Side-chain changes in a minibinder for a STAS/SEC14 domain

The target is a STAS/SEC14 domain-containing protein from Owenweeksia hongkongensis, possibly one domain of it. The site is a mixed hydrophobic and polar surface of helices and adjoining loops.

Target sequence: MKHVFRILPEHKLIIELCGSSFGLDDYIEFKKREITHPDFNPEYDILSDLRCSNFTVPAKDVHKMVTFFKESIRLDIDRKGCLLTLEPLQTAYSMLFEKHMTDSIVTWKVCTTEVEALSWLHYPLSLTKLEEILEELKSESLM

The starting binder has 76 residues: MSIRELYRRPLYRIARDALQNDPRFTAEELASLLESFDEFLDSLENGSDTDPSARRLLRRWRRLAREEAAAEEEEE

A model of the two together, with the target as the first chain:
């Protein structure tokens, strides 16, 4: 599975489906594709689905991911991010990432269900619509 | 092993590696991270009575904890 995303201007939301291998270089390449997308807007909230990812990044490199994010996306407007996890390791890395982001204007939350993620983001779209988009992204990730 | 132990081991290892190699990560932040994890797990357990997804996740994690315990008893 490769990393794929959908930018939804009508919902002011970016949905990311993270691929099966998650390293530092993979993250940077993915974010560059996203940031350069014509519909990209740094003011949109983010839902990052990590449930299919096997993290290969050393814990010490989480800081480098955080630094790249902060240097690449500069905002004066608060926004929310959600890290959707299933496995213990995914959750641990996400919580470490969240702790490193406490001095940024993006407020992250680690969520383990789609309902929890939507609740955190104030339901920018329905659960049914989210699941449709994630299914489409999963198909796209396998191409 | 318990779900709490299943999570605290890898979380502690990851956070200790960060503490040794990330100048912005402190022992106070490690303690805060472990506390946040305990709160997260308590919330998941409390929510499992009313949330089928939380209940399925807890069953999955309990299974993983048992498998990890069995693997530790098997010597390579």
């Amino acid at each position: 599975m490769k990393h794929v995303f959908r930018i939804l201007p009508e919902h002011k939301l970016i949905i990311e489906l993270c691929g099966s291998s998650f390293g530092l270089d993979d993250y940077i390449e993915f974010k560059k594709r996203e940031i350069t997308h014509p519909d990209f807007n740094p003011e949109y909230d983010i839902l990052s689905d990590l449930r299919c990812s096997n993290f290969t990044v050393p814990a010490k490199d989480v800081h480098k991911m955080v630094t790249f994010f902060k240097e690449s996306i500069r905002l004066d407007i608060d926004r929310k991010g959600c890290l959707l996890t299933l496995e213990p390791l995914q959750t641990a890395y996400s919580m470490l990432f969240e702790k490193h982001m406490t001095d940024s204007i993006v407020t992250w939350k680690v969520c383990t269900t789609e309902v929890e993620a939507l609740s955190w983001l104030h339901y920018p779209l329905s659960l049914t619509k989210l699941e449709e988009i994630l299914e489409e992204l999963k198909s796209e990730s396998l191409m | 092993m318990s779900i709490r132990e299943l999570y605290r081991r890898p979380l502690y290892r990851i956070a200790r590696d960060a503490l040794q190699n990330d100048p912005r990560f402190t022992a106070e932040e490690l303690a805060s991270l472990l506390e946040s994890f305990d709160e997260f797990l308590d919330s998941l357990e409390n929510g499992s009575d009313t949330d089928p997804s939380a209940r399925r996740l807890l069953r999955r994690w309990r299974r993983l904890a048992r498998e990890e315990a069995a693997a530790e008893e098997e010597e390579e």

All structures and effects on binding described here are computed, not measured. Each step alters the binder and is compared with the parent sequence, the best design so far. The starting design has no reliably modelled position on the target.

The first step, R60Y, is expected to enhance affinity. The binder now adopts a defined pose, with Tyr60 of its third helix lying against target Leu86 and Glu87 and hydrogen bonding to the latter. A ring bearing a hydroxyl plausibly suits this partly nonpolar, partly acidic loop. The change is kept.

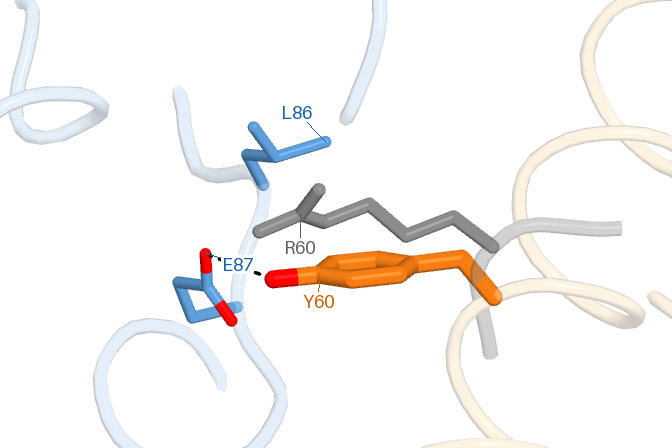
R60Y beside target Leu86 and Glu87, with the old side chain gray, the new one orange and target residues blue. The close-ups each come from a single predicted structure, whose polar contacts are dashed; the discussion ignores those that don't recur across predictions.

With I14L + R24P + L64I, predicted affinity decreases and the pose becomes uncertain. In the parent, Ile14 meets target Leu89 and Tyr93, Arg24 hydrogen bonds to target His63, and Leu64 rests on target Pro88. Proline cannot supply that bond, but any of the changes could be responsible.

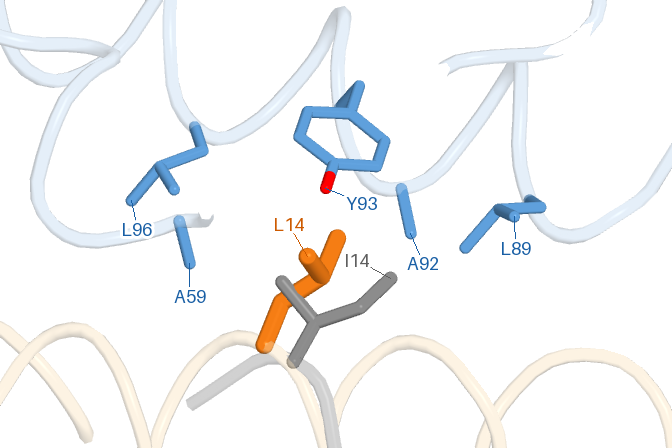
I14L with target Ala59, Leu89, Ala92, Tyr93 and Leu96.

For Y7I + D22E + F25L, predicted binding is improved. Position 7 makes no persistent contact before or after. In the binder's loop, Glu22 gives up the faint contact of Asp22 with target Lys60 and His63, while Leu25 replaces phenylalanine against target Leu96. These contacts do not explain the gain, but all three changes are carried forward.

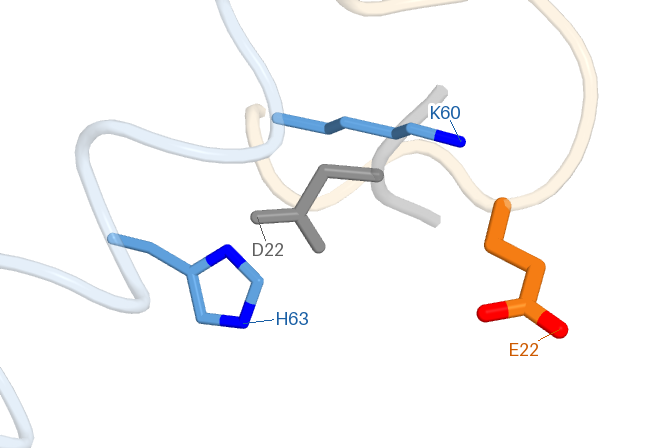
D22E near target Lys60 and His63.

S53E leaves predicted binding essentially unchanged. The longer side chain in the third helix packs against target Thr113, which serine only grazes, and binder Glu22 reaches target Lys60. Added contact need not add affinity, and Ser53 stays.

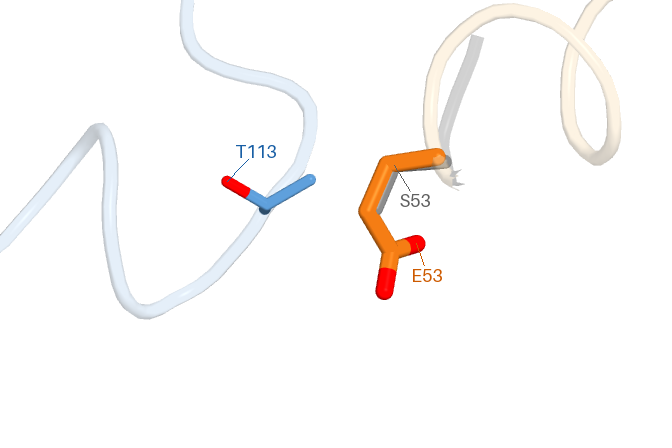
S53E beside target Thr113.

A27P + L57K is expected to reduce affinity greatly, and no reliable pose remains. Ala27 has no lasting contact, but proline may disturb the second helix. Lysine puts a charge where Leu57 packs against target Leu86 and Thr112. The two effects cannot be separated here.

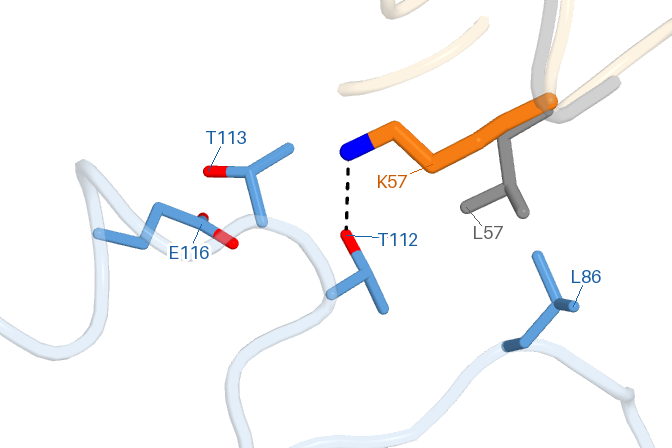
L57K with target Leu86, Thr112, Thr113 and Glu116.

Predicted affinity decreases with F40Y. Like phenylalanine, Tyr40 in the second helix lies against target Met95 and Thr112, and it adds a hydrogen bond to Thr112. Stripping water from the hydroxyl may cost more than that bond returns.

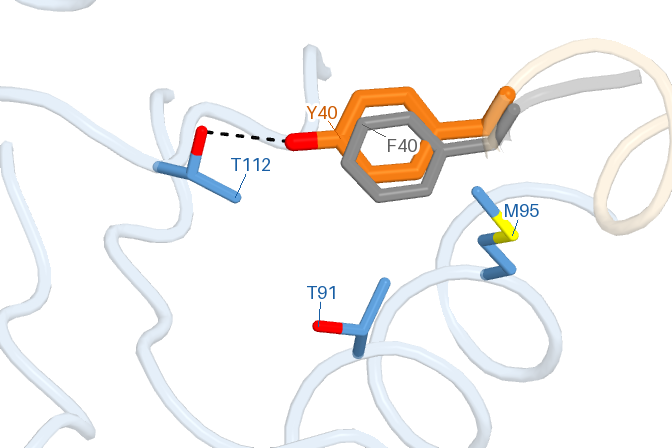
F40Y with target Thr91, Met95 and Thr112.

After L11Y + R24Y + F40H, predicted binding is sharply reduced and the binder cannot be placed with confidence. Leu11 has no stable contact to lose, but the changes remove the arginine that bonds to target His63 and the phenylalanine against target Met95 and Thr112. A polar ring at position 40 may contribute.

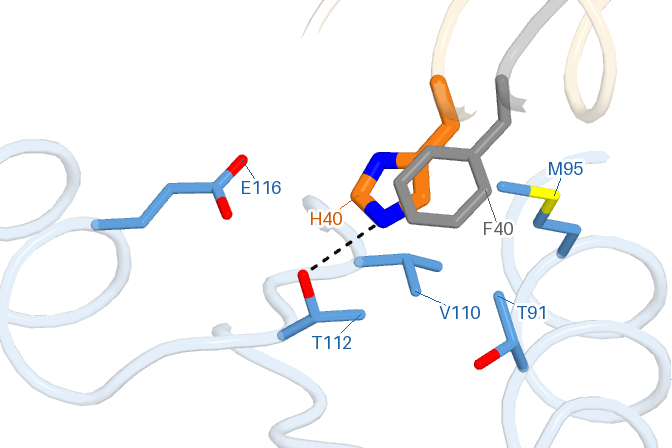
F40H with target Thr91, Met95, Val110, Thr112 and Glu116.

I14A + L33F + L57I brings a large fall in predicted affinity. Ala14 brushes target Leu89 and Ala92, where this parent's isoleucine has no consistent contact. Phe33 keeps target Met95 and Leu96 but loses Lys99, and Ile57 keeps target Thr112 but loses Leu86. Binder Leu25 also leaves target Leu96. Shape, as well as hydrophobicity, appears to matter.

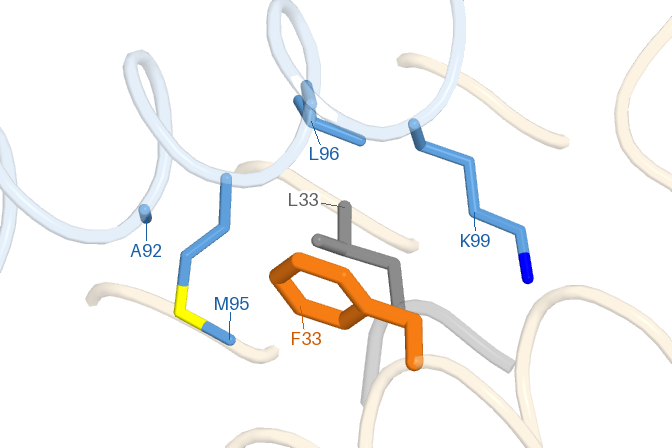
L33F with target Ala92, Met95, Leu96 and Lys99.

D17F + R24H + L25I is expected to reduce affinity. Phe17 gains contact with target Pro58. However, His24 meets target His63 without arginine's hydrogen bond, and Ile25 scarcely reaches target Leu96. The losses in the binder's loop may outweigh the new contact.

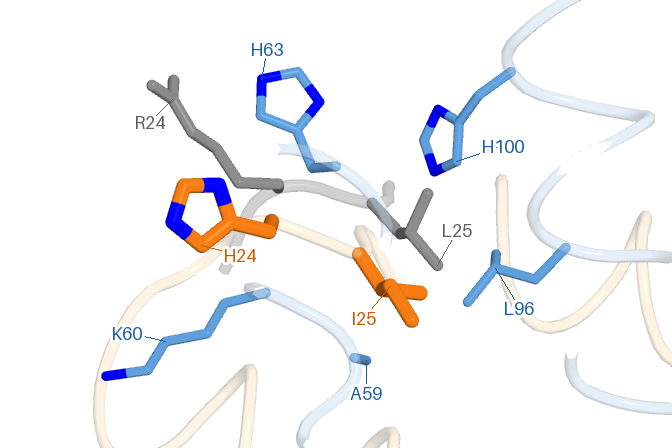
R24H and L25I with target Ala59, Lys60, His63, Leu96 and His100.

Under I14V + G47Q, predicted binding is reduced. Val14 gains packing against target Tyr93 and Leu96, binder Asn21 reaches target Lys60, and position 47 stays out of steady contact. The contacts offer no reason for the decline.

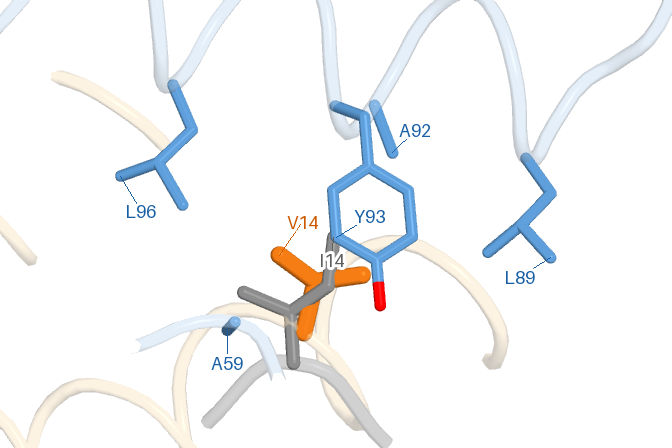
I14V with target Ala59, Leu89, Ala92, Tyr93 and Leu96.

With D17E + S32T + L33I, predicted affinity decreases. Positions 17 and 32 have no lasting contact in either form. Ile33 retains target Leu96 and Lys99 but loses Met95, perhaps because branching near the backbone alters its reach.

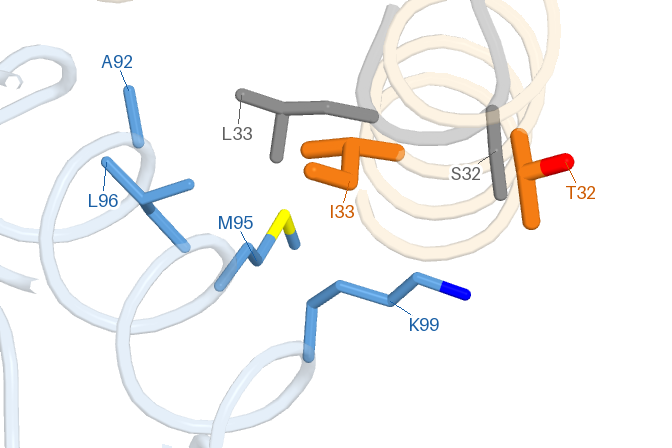
L33I and S32T with target Ala92, Met95, Leu96 and Lys99.

N21G + E29D is expected to enhance affinity. Gly21 and Asp29 lightly touch target Lys60 and Lys99, respectively, where their predecessors have no regular contact. Binder Ala18 takes over from Leu25 against target Leu96, and binder Leu33 loses target Lys99. Glycine may let the loop settle differently, though neither change is tested alone. Both enter the parent sequence.

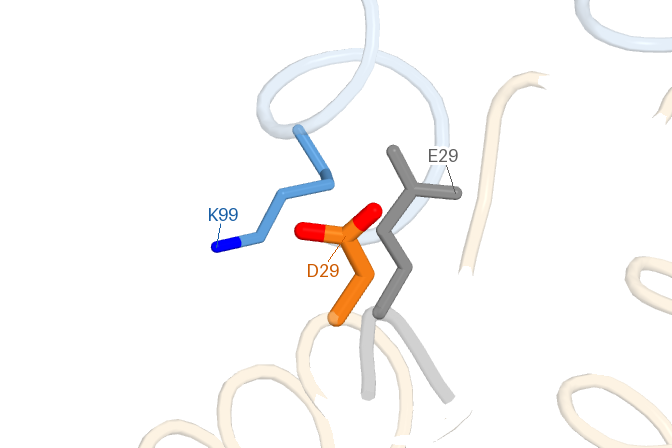
E29D near target Lys99.

For P10M + R24S + L64I, predicted binding is strongly reduced. Met10 packs against target Pro88 and Leu89, whereas proline only skims Leu89. Ile64 sits more firmly on target Pro88, and binder Glu22 gains target His100. Ser24 loses a marginal contact with target Thr67. These mostly added contacts leave the result unexplained.

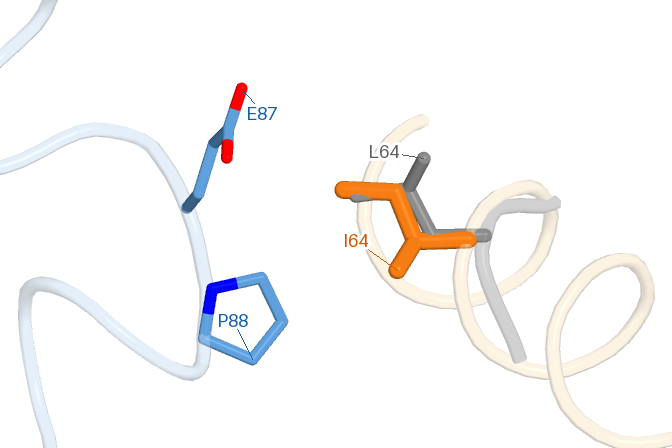
L64I beside target Glu87 and Pro88.

With L11V + I14V + D17E, all in the first helix, predicted affinity increases greatly. Val11 keeps leucine's contact with target Ala92. Val14 retains target Ala59 and Tyr93, exchanging Leu89 for Ala92 and Leu96. Glu17 extends from target Ala59 to Pro58 and hydrogen bonds to the Ala59 backbone. Binder Leu33 regains target Lys99, and Phe37 replaces Phe40 against target Thr91.

Smaller side chains may let the helix seat more snugly. I14V and D17E each appeared in an unfavorable combination earlier, so their value may depend on context. All three changes are retained.

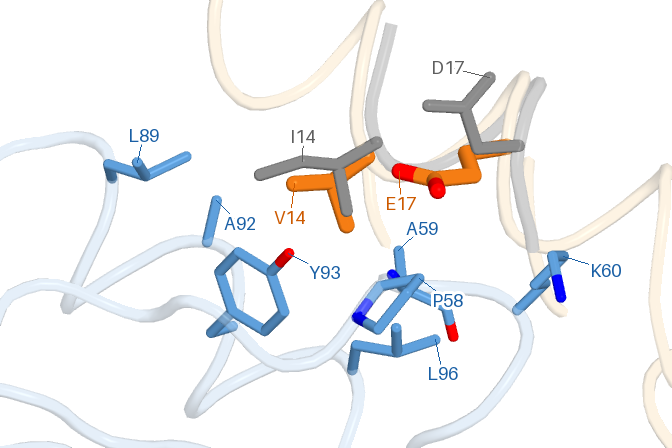
I14V and D17E with target Pro58, Ala59, Lys60, Leu89, Ala92, Tyr93 and Leu96.

F40Y + S53E is expected to reduce affinity substantially. Tyr40 hydrogen bonds to target Thr112 but loses Met95, and Glu53 loses serine's slight contact with target Thr113. The earlier single changes make tyrosine the likelier cause, although the parent now differs.

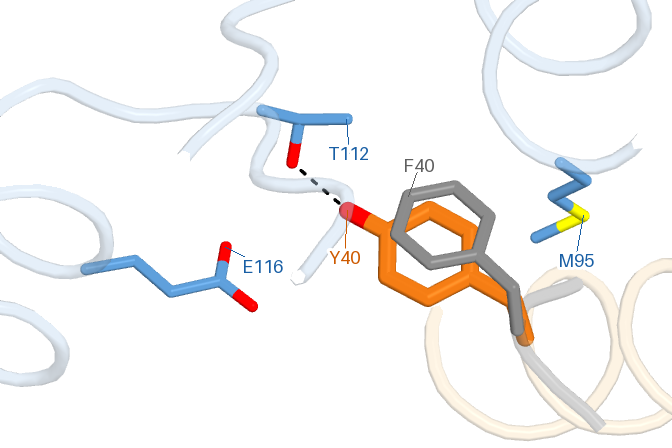
F40Y with target Met95, Thr112 and Glu116.

Predicted affinity also falls steeply with F40Y + S53E + L57K. Tyr40 keeps target Met95 and Thr112, while Glu53 only brushes target Thr112 and Thr113. Lys57 bonds to the target's Thr112 backbone but gives up Leu86. That new bond does not rescue the combination.

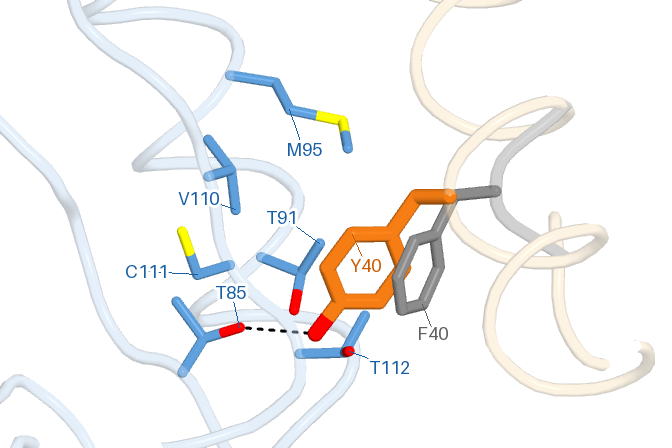
F40Y with target Thr85, Thr91, Met95, Val110, Cys111 and Thr112.

F37A + G47Q + L57K leaves predicted binding about the same. Ala37 loses phenylalanine's packing on target Pro88 and Thr91 and hardly reaches Met95. Gln47 gains hydrogen bonds to target Thr112 and Glu116, while Lys57 preserves leucine's packing and bonds to the backbone of target Thr85 and Thr112. Binder Leu6 and Ile7 reach target Pro88, as binder Val14, Leu25 and Trp61 lose contacts. Gains and losses may cancel, and the parent is unchanged.

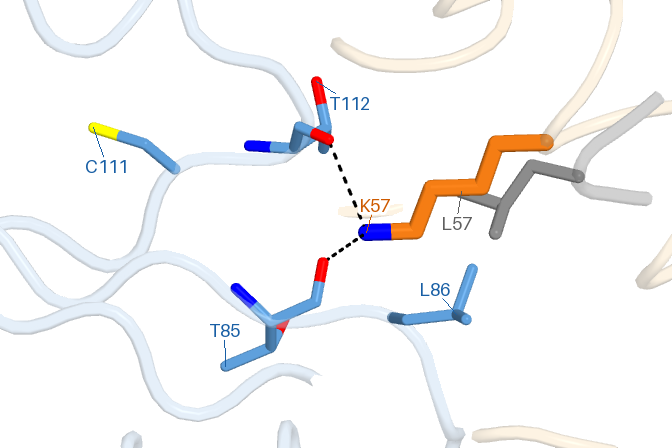
L57K with target Thr85, Leu86, Cys111 and Thr112.

I7M produces a large decrease in predicted affinity. Ile7 only grazes target Pro88, and methionine makes no sustained contact. Binder Asp29 gains a salt bridge to target Lys99, but Leu25 and Leu33 lose their packing on that lysine, and binder Leu64 shifts from target Glu87 to Pro88. Position 7 may act indirectly, through the arrangement of the binder's helices.

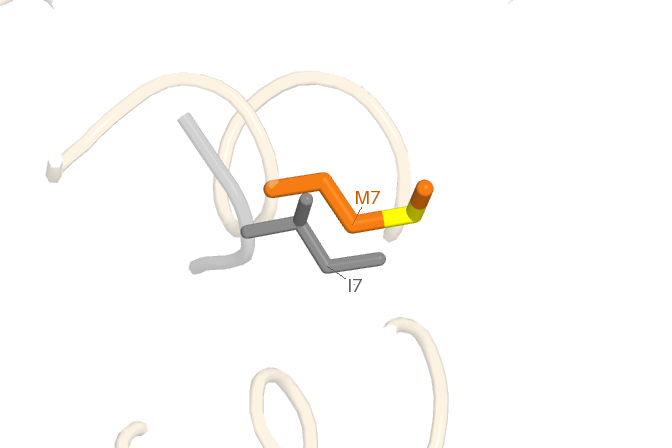
I7M, with no target residue close enough to be drawn.

The best design carries Y7I + L11V + I14V + D17E + N21G + D22E + F25L + E29D + R60Y. It has a confidently modelled interface and far better predicted binding than the start.

Final sequence: MSIRELIRRPVYRVAREALQGEPRLTAEDLASLLESFDEFLDSLENGSDTDPSARRLLRYWRRLAREEAAAEEEEE

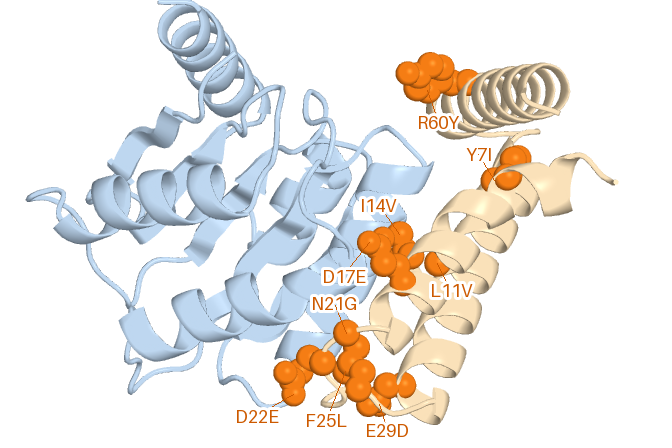
The final complex, with the target pale blue, the binder pale orange and side chains that differ from the start as orange spheres.

The predictions favor a hydrophobic center with polar contacts at its edges. On the binder's first helix, small nonpolar Val11, Val14 and Ala18 cover target Ala92, Tyr93 and Leu96, while Glu17 reaches the target's Ala59 backbone. On the second, Leu33, Phe37 and Phe40 surround target Met95, with Leu25 and Ser32 meeting target Lys99 nearby. On the third, Leu57, Tyr60 and Trp61 engage the target's Leu86 and Glu87 loop, the two aromatic residues supplying both packing and hydrogen bonds.

Single changes support tyrosine over arginine at position 60, phenylalanine over tyrosine at 40, and isoleucine over methionine at 7. With less certainty, because the changes come in groups, the predictions favor keeping Leu33, Leu64 and Arg24, even though that arginine ends near the like charge of target Lys70. They disfavor polar rings at position 40, and extra hydrogen bonds that come at the expense of nonpolar fit.